Client: How does a small protein grip a surface crowded with arginines, where like charges repel and nonpolar patches lie between long, flexible side chains? My target is the ribonuclease P protein component from Micrococcales.

Its sequence is: MLRGSRDGRRRRRAGTPFLVVHVSVPAVSATDDASSPCPRVGLVVSRAVGNAVVRNRTSRRLRSLVRERLKDLPDGTDLVVRALPPAAAASTQQLAGALDEGLARVMERVA

My starting minibinder, of 66 residues, is: QNIEELILDVIYASGKTYRYKVTVEWLPDSKDVEENIKLADGSFNFLALDEKPGFRVLSVELIEEQ

This is the structural model for those sequences.
Amino acid sequence: MLRGSRDGRRRRRAGTPFLVVHVSVPAVSATDDASSPCPRVGLVVSRAVGNAVVRNRTSRRLRSLVRERLKDLPDGTDLVVRALPPAAAASTQQLAGALDEGLARVMERVA
Amino acid sequence: QNIEELILDVIYASGKTYRYKVTVEWLPDSKDVEENIKLADGSFNFLALDEKPGFRVLSVELIEEQ
Repeated sequence: MLRGSRDGRRRRRAGTPFLVVHVSVPAVSATDDASSPCPRVGLVVSRAVGNAVVRNRTSRRLRSLVRERLKDLPDGTDLVVRALPPAAAASTQQLAGALDEGLARVMERVA
Repeated sequence: QNIEELILDVIYASGKTYRYKVTVEWLPDSKDVEENIKLADGSFNFLALDEKPGFRVLSVELIEEQ
């Protein structure tokens, strides 16, 4: 009945070798004032990435990169970043590049 | 069993970070997806799992806050 298409949010996904980016942004609405919530990011690192030590390290690295980019997202944005197994061995430059590529692709597509 | 525990970190622009343990049940015979989960500070759109069979959220537990 109301499966995702009825909330009016625009959703896009972009995959990279190291991570997948999902974005959900509010529908354009003329009915309410400009009180949109700040952007937020959910970060998921599954067991496929490694053991607990590897997953915690991968999460810390991605959290740091995501924090630097949060202020560039429109208000109302829910972003989800899911690490893929190659992320565990990736350099910081590779992770940052993948994140920037994924963000650019999803934000272009929702525009 | 089709039960999995996931770690979800939710990061806000303010610098706040919340870590949740999310227990999900995968529903291999269903396409039903729980799009939003209830967190300590409201609903969060949890579409990162929409590429799998249906699932439902059994529990959400806040385990760390910074």

Consultant: Every structure and binding outcome here is a computed prediction, not a measurement. The binder's first strand pairs with a target strand, Asp9 and Ile11 making backbone hydrogen bonds to target Leu43 and Val41. On its fourth strand, Phe44 covers target Arg40, Gly42, Asp78 and Val80.

Client: What happens with the binder mutations Val33→Ile, Glu35→Asp and Ala48→Val?

Consultant: That candidate ranks about level with the start, which remains the running best. On the third strand, Asp35 trades a like-charge approach to target Asp7 for a salt bridge with target Arg11. In the loops, Val48 swaps packing on target His22 and Val80 for a backbone hydrogen bond to His22, while position 33 stays unengaged.

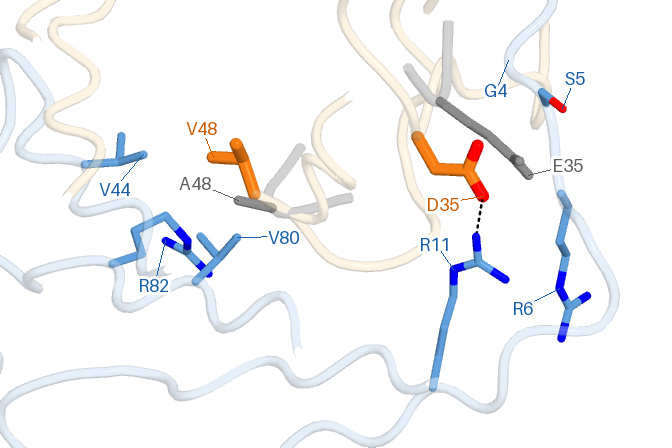
Glu35→Asp and Ala48→Val near target Arg11 and Val80, with old side chains gray, new ones orange and target residues blue. The close-ups each come from a single predicted structure, whose polar contacts are dashed; the discussion ignores those that don't recur across predictions.

Client: And Arg19→Glu, Ser43→Val and Phe44→Asp?

Consultant: This ranks lower. Glu19 and Asp44 form salt bridges with target Arg63 and Arg40, but the pose shifts and position 43 loses its backbone hydrogen bond. Replacing a broad ring with an acid beside target Asp78 may outweigh the new charge pairs.

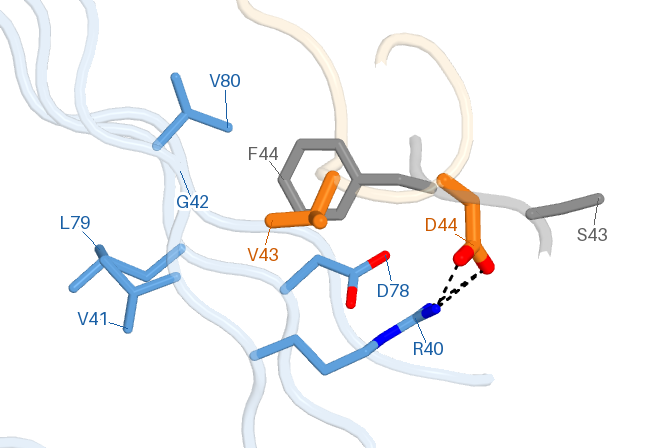
Phe44→Asp and Ser43→Val beside target Arg40, Asp78 and Val80.

Client: What about Ile7→Tyr with Asp9→Leu, in the first strand?

Consultant: The ranking hardly moves. Leu9 keeps the backbone pairing, and its packing on target Leu43 and Arg63 perhaps offsets the lost hydrogen bond to target Ser59 and salt bridge to Arg63. Position 7 still only grazes the target.

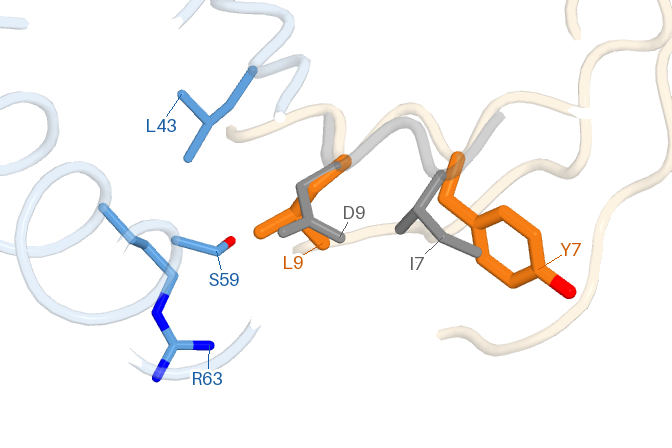
Asp9→Leu and Ile7→Tyr with target Leu43, Ser59 and Arg63.

Client: How do Val10→Phe and Asp50→Ala fare?

Consultant: They rank lower. Phe10 rests on target Val41, which valine only brushed, and loop residue 50 loses its faint touch on target Arg13 and His22. These contacts don't explain the drop.

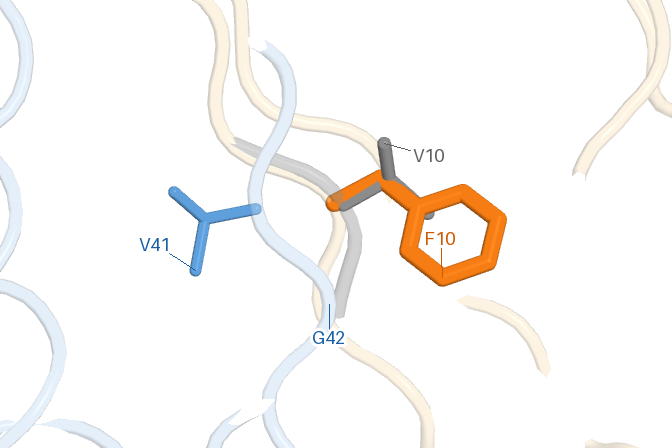
Val10→Phe beside target Val41 and Gly42.

Client: Suppose we take Tyr12→Trp and Ala13→Trp?

Consultant: The pair ranks lower. Trp12 lies against target Arg40 as tyrosine did, and Trp13 scarcely engages. Meanwhile, binder Asp9 and Thr17 lose their polar links to target Arg63 and Arg67, so the bulk may disturb its neighbors.

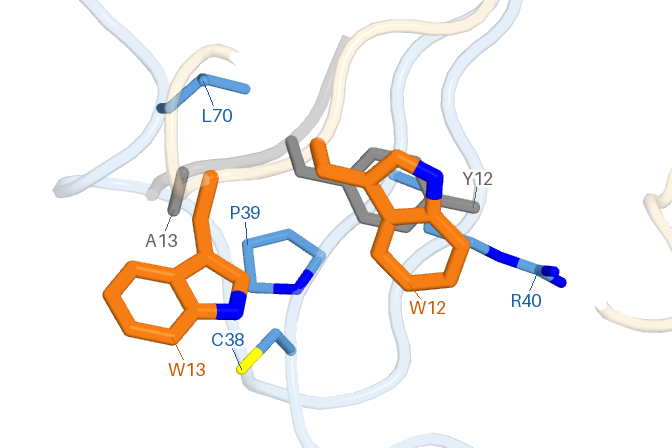
Ala13→Trp and Tyr12→Trp near target Cys38, Arg40 and Leu70.

Client: And Ile11→Met with Ala13→Phe?

Consultant: It is roughly a tie. Met11 keeps the backbone bond but leaves target Leu70 for Leu43 and Arg67. From its loop, Phe13 now reaches target Cys38, Leu70 and Lys71, while binder Thr17 loses its hydrogen bond.

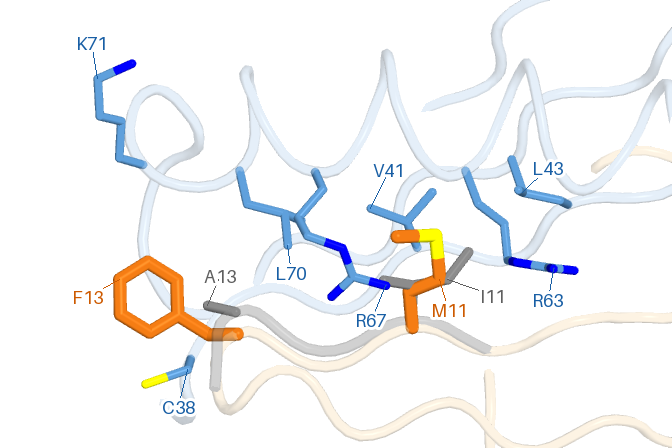
Ile11→Met and Ala13→Phe among target Cys38, Leu43, Arg67 and Leu70.

Client: What of Tyr12→Arg, Arg19→Leu and Leu47→Asp?

Consultant: That ranks far lower, with no reliable placement to inspect. Previously, Tyr12 and Leu47 leaned on target Arg40 and Arg11, and Arg19 hydrogen-bonded to target Asn56. Arg12 might repel target Arg40, but no mutation can be singled out.

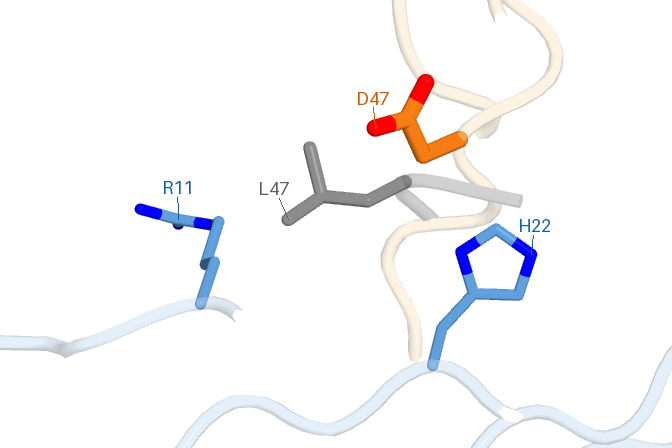
Leu47→Asp with target Arg11 and His22.

Client: How about Val10→Phe, Ile11→Thr and Lys31→Glu?

Consultant: This candidate ranks far lower, and its binding geometry is uncertain. Lys31 had no lasting contact, whereas Ile11 nestled against target Arg63 and Leu70. Smaller, polar threonine may serve poorly there, though Phe10 is also suspect.

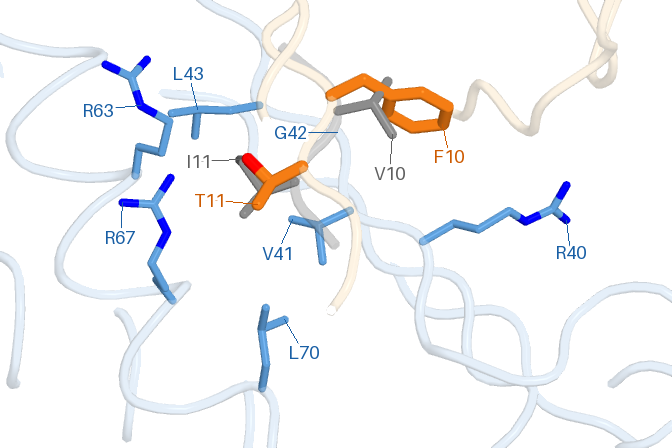
Ile11→Thr and Val10→Phe near target Val41, Arg63 and Leu70.

Client: What do Asn36→Glu and Asn45→Phe do?

Consultant: They rank higher and become the running best. Asn45 met only target Asp78; Phe45 spans target Arg40, Gly42, Asp78 and Val80. The pose shifts, and binder Phe44 yields that patch, making a backbone hydrogen bond to Arg40 instead. A flat ring plausibly suits the space above glycine. Glu36 makes no steady contact, but its contribution isn't isolated.

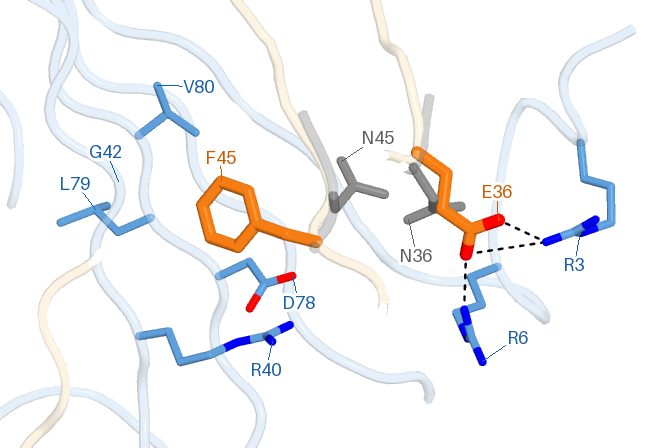
Asn45→Phe and Asn36→Glu with target Arg40, Gly42, Asp78 and Val80.

Client: From there, what about Val10→His and Phe46→Arg?

Consultant: The result ranks lower. On the fourth strand, Phe46 lay against target Arg9 and made a backbone hydrogen bond to target Asp78. Arg46 forms salt bridges with target Asp7 and Asp78, but repulsion from target Arg9, Arg11 and Arg40 may cost more. Position 10 remains marginal.

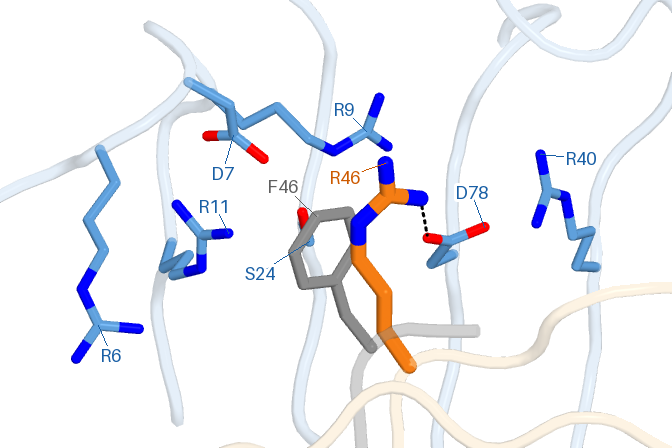
Phe46→Arg amid target Asp7, Arg9, Arg11, Arg40 and Asp78.

Client: And Ile7→Thr with Glu51→Asp?

Consultant: The rank is essentially unchanged, so neither is kept. The shorter loop acid leaves target Arg13 to pair with target Arg82, apparently an even exchange. Thr7, like isoleucine, only skims the surface.

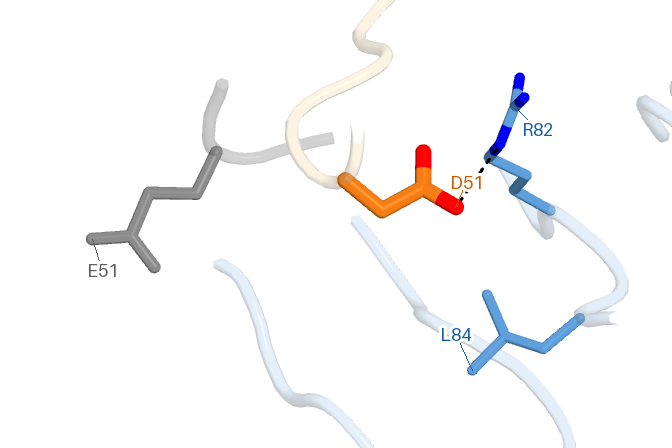
Glu51→Asp near target Arg82 and Leu84, with the old binder laid onto the new pose.

Client: What comes of Glu34→Tyr, Glu35→Gln and Phe44→Leu?

Consultant: This candidate ranks higher, and all three carry forward. On the third strand, Tyr34 retains packing on target Arg11 without the salt bridge; aromatic rings can lie favorably against arginine. Gln35 stays unengaged, and Leu44 preserves the backbone bond to target Arg40. Binder Phe46 gains packing on target Asp78, and binder Glu51 replaces Asp50 in bridging to target Arg13. The credit belongs to the set.

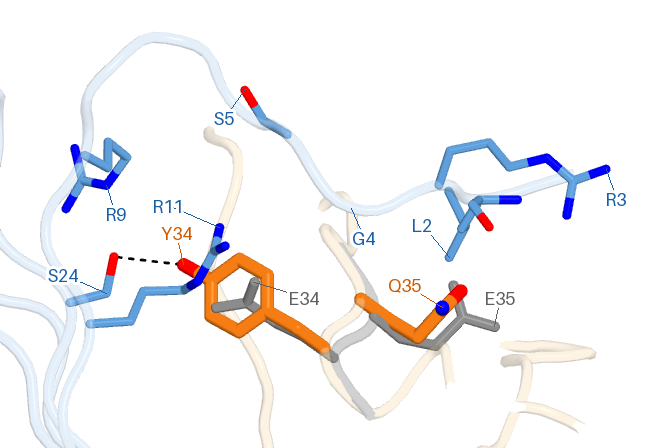
Glu34→Tyr and Glu35→Gln near target Arg9 and Arg11.

Client: How does Ile11→Phe with Glu51→Asp compare?

Consultant: It ranks lower than the new running best. Phe11 adds packing on target Val41, Leu43 and Val66 but leaves Leu70. Binder Asp9 loses its salt bridge to target Arg63, and position 51 its bridge to target Arg13.

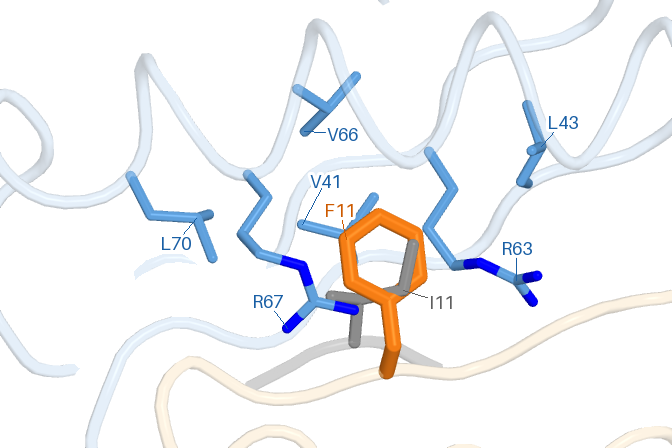
Ile11→Phe among target Val41, Leu43, Val66 and Leu70.

Client: What if Ile11→Phe comes with Pro28→Glu?

Consultant: That also ranks lower. Loop position 28 has no stable contact either way. The ring again misses target Leu70, and binder Asp9 and Thr17 lose their polar links to the target's helix.

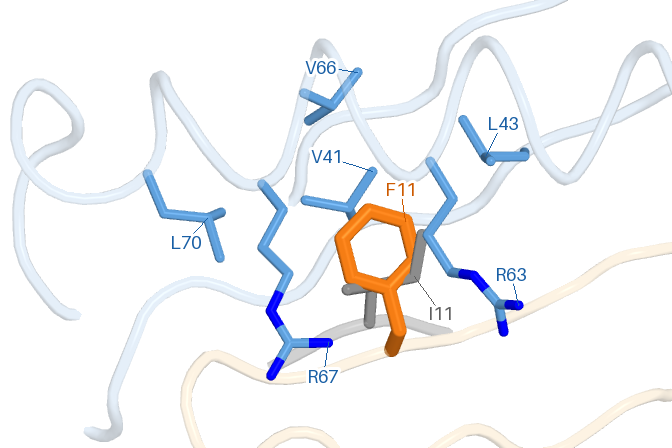
Ile11→Phe beside target Arg63, Arg67 and Leu70.

Client: And Ile11→Phe with Tyr34→Glu and Glu51→Asp?

Consultant: Lower again, despite salt bridges from Glu34 to target Arg11 and Asp51 to target Arg82. Each Phe11 candidate gives up Leu70 packing and binder Asp9's salt bridge, suggesting that the rigid ring fits poorly, although it never appears alone.

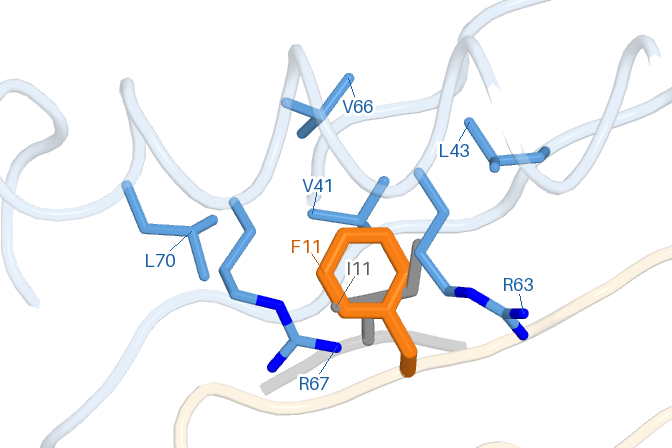
Ile11→Phe with target Leu43, Arg63 and Val66.

Client: What about Thr17→Val and Leu39→Lys?

Consultant: Together they rank lower. On the second strand, Val17 touches target Arg63 but lacks the hydroxyl for threonine's hydrogen bond to target Arg67. Lys39 brings positive charge near target Arg40, which leucine merely brushed. Either could hurt.

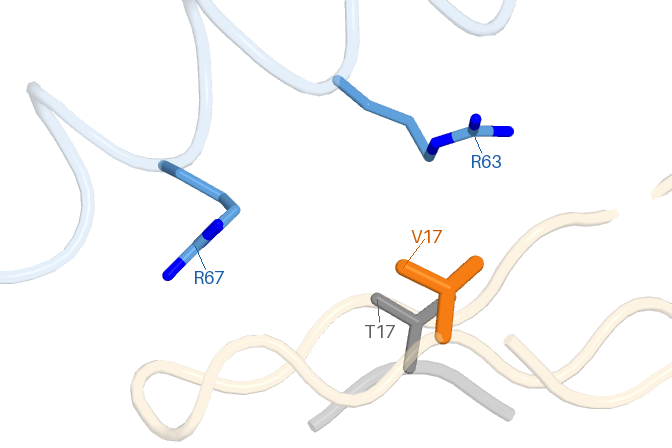
Thr17→Val beside target Arg63 and Arg67.

Client: How do Leu8→Asn, Ile37→Tyr and Ala48→Leu turn out?

Consultant: They rank far lower. Asn8 loses leucine's packing on target Gly42, Leu48 extends from target His22 to Val80, and position 37 stays out of contact. The pose shifts, possibly reflecting lost nonpolar cover or a crowded loop.

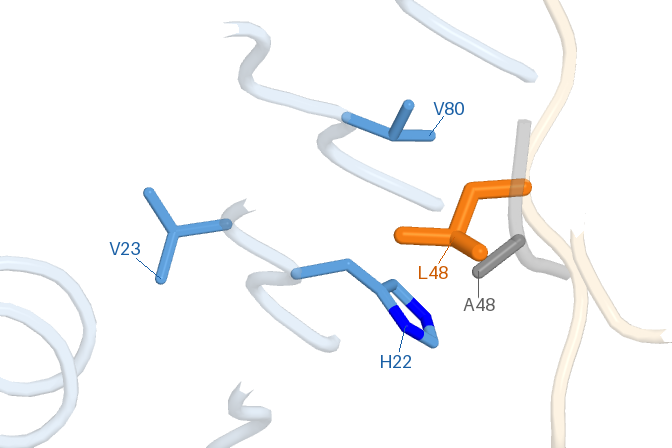
Ala48→Leu near target His22 and Val80.

Client: And Ile11→Tyr, Ile37→Leu and Ala48→Ser?

Consultant: This set ranks far lower. Ser48 adds hydrogen bonds to target Arg13 and His22, and Leu37 is unengaged. Tyr11 abandons target Leu70, while binder Asp9 and Thr17 lose their polar links to the arginines, again suggesting a poor fit for rings at position 11.

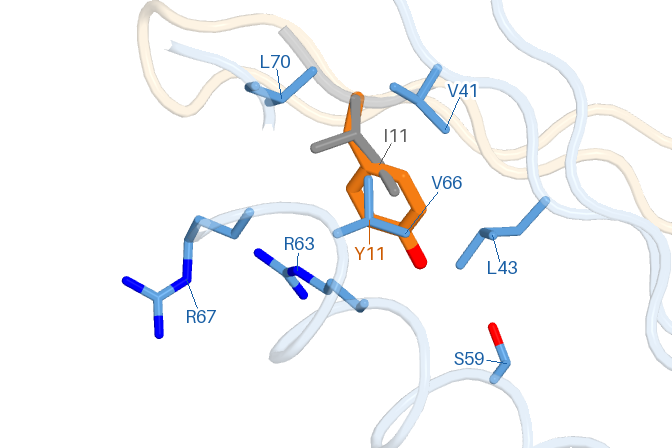
Ile11→Tyr among target Leu43, Arg63, Arg67 and Leu70.

Client: Which design comes out best overall?

Consultant: The one carrying Glu34→Tyr, Glu35→Gln, Asn36→Glu, Phe44→Leu and Asn45→Phe. It ranks far higher than the start, with a confidently predicted interface.

Its sequence is: QNIEELILDVIYASGKTYRYKVTVEWLPDSKDVYQEIKLADGSLFFLALDEKPGFRVLSVELIEEQ

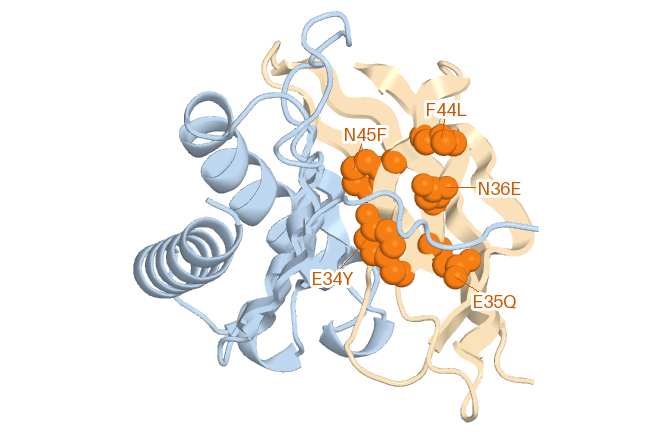
The final complex, with the target pale blue, the binder pale orange and side chains that differ from the start as orange spheres.

Client: So what does this target want from a binder?

Consultant: The predictions favor strand pairing through binder positions 9 and 11, supported by well-fitted packing. That means Leu8 over target Gly42, an aliphatic side chain at 11 against target Arg63 and Leu70, and Phe45 across target Arg40, Gly42, Asp78 and Val80. Binder Tyr12, Tyr34 and Phe46 lay aromatic side chains against arginines, whereas position 44 bonds through backbone and accepts leucine.

Around these, the favored design keeps Thr17's hydroxyl for target Arg67, and acids at 9, 50 and 51 for target Arg63, Arg82 and Arg13, although leucine at 9 is tolerated. New salt bridges are no guarantee of a higher rank. The predictions disfavor candidates with rings at 10 or 11, a polar residue at 8, or positive charge at 12, 39 or 46. Because the mutations come in groups, each of these preferences remains an inference.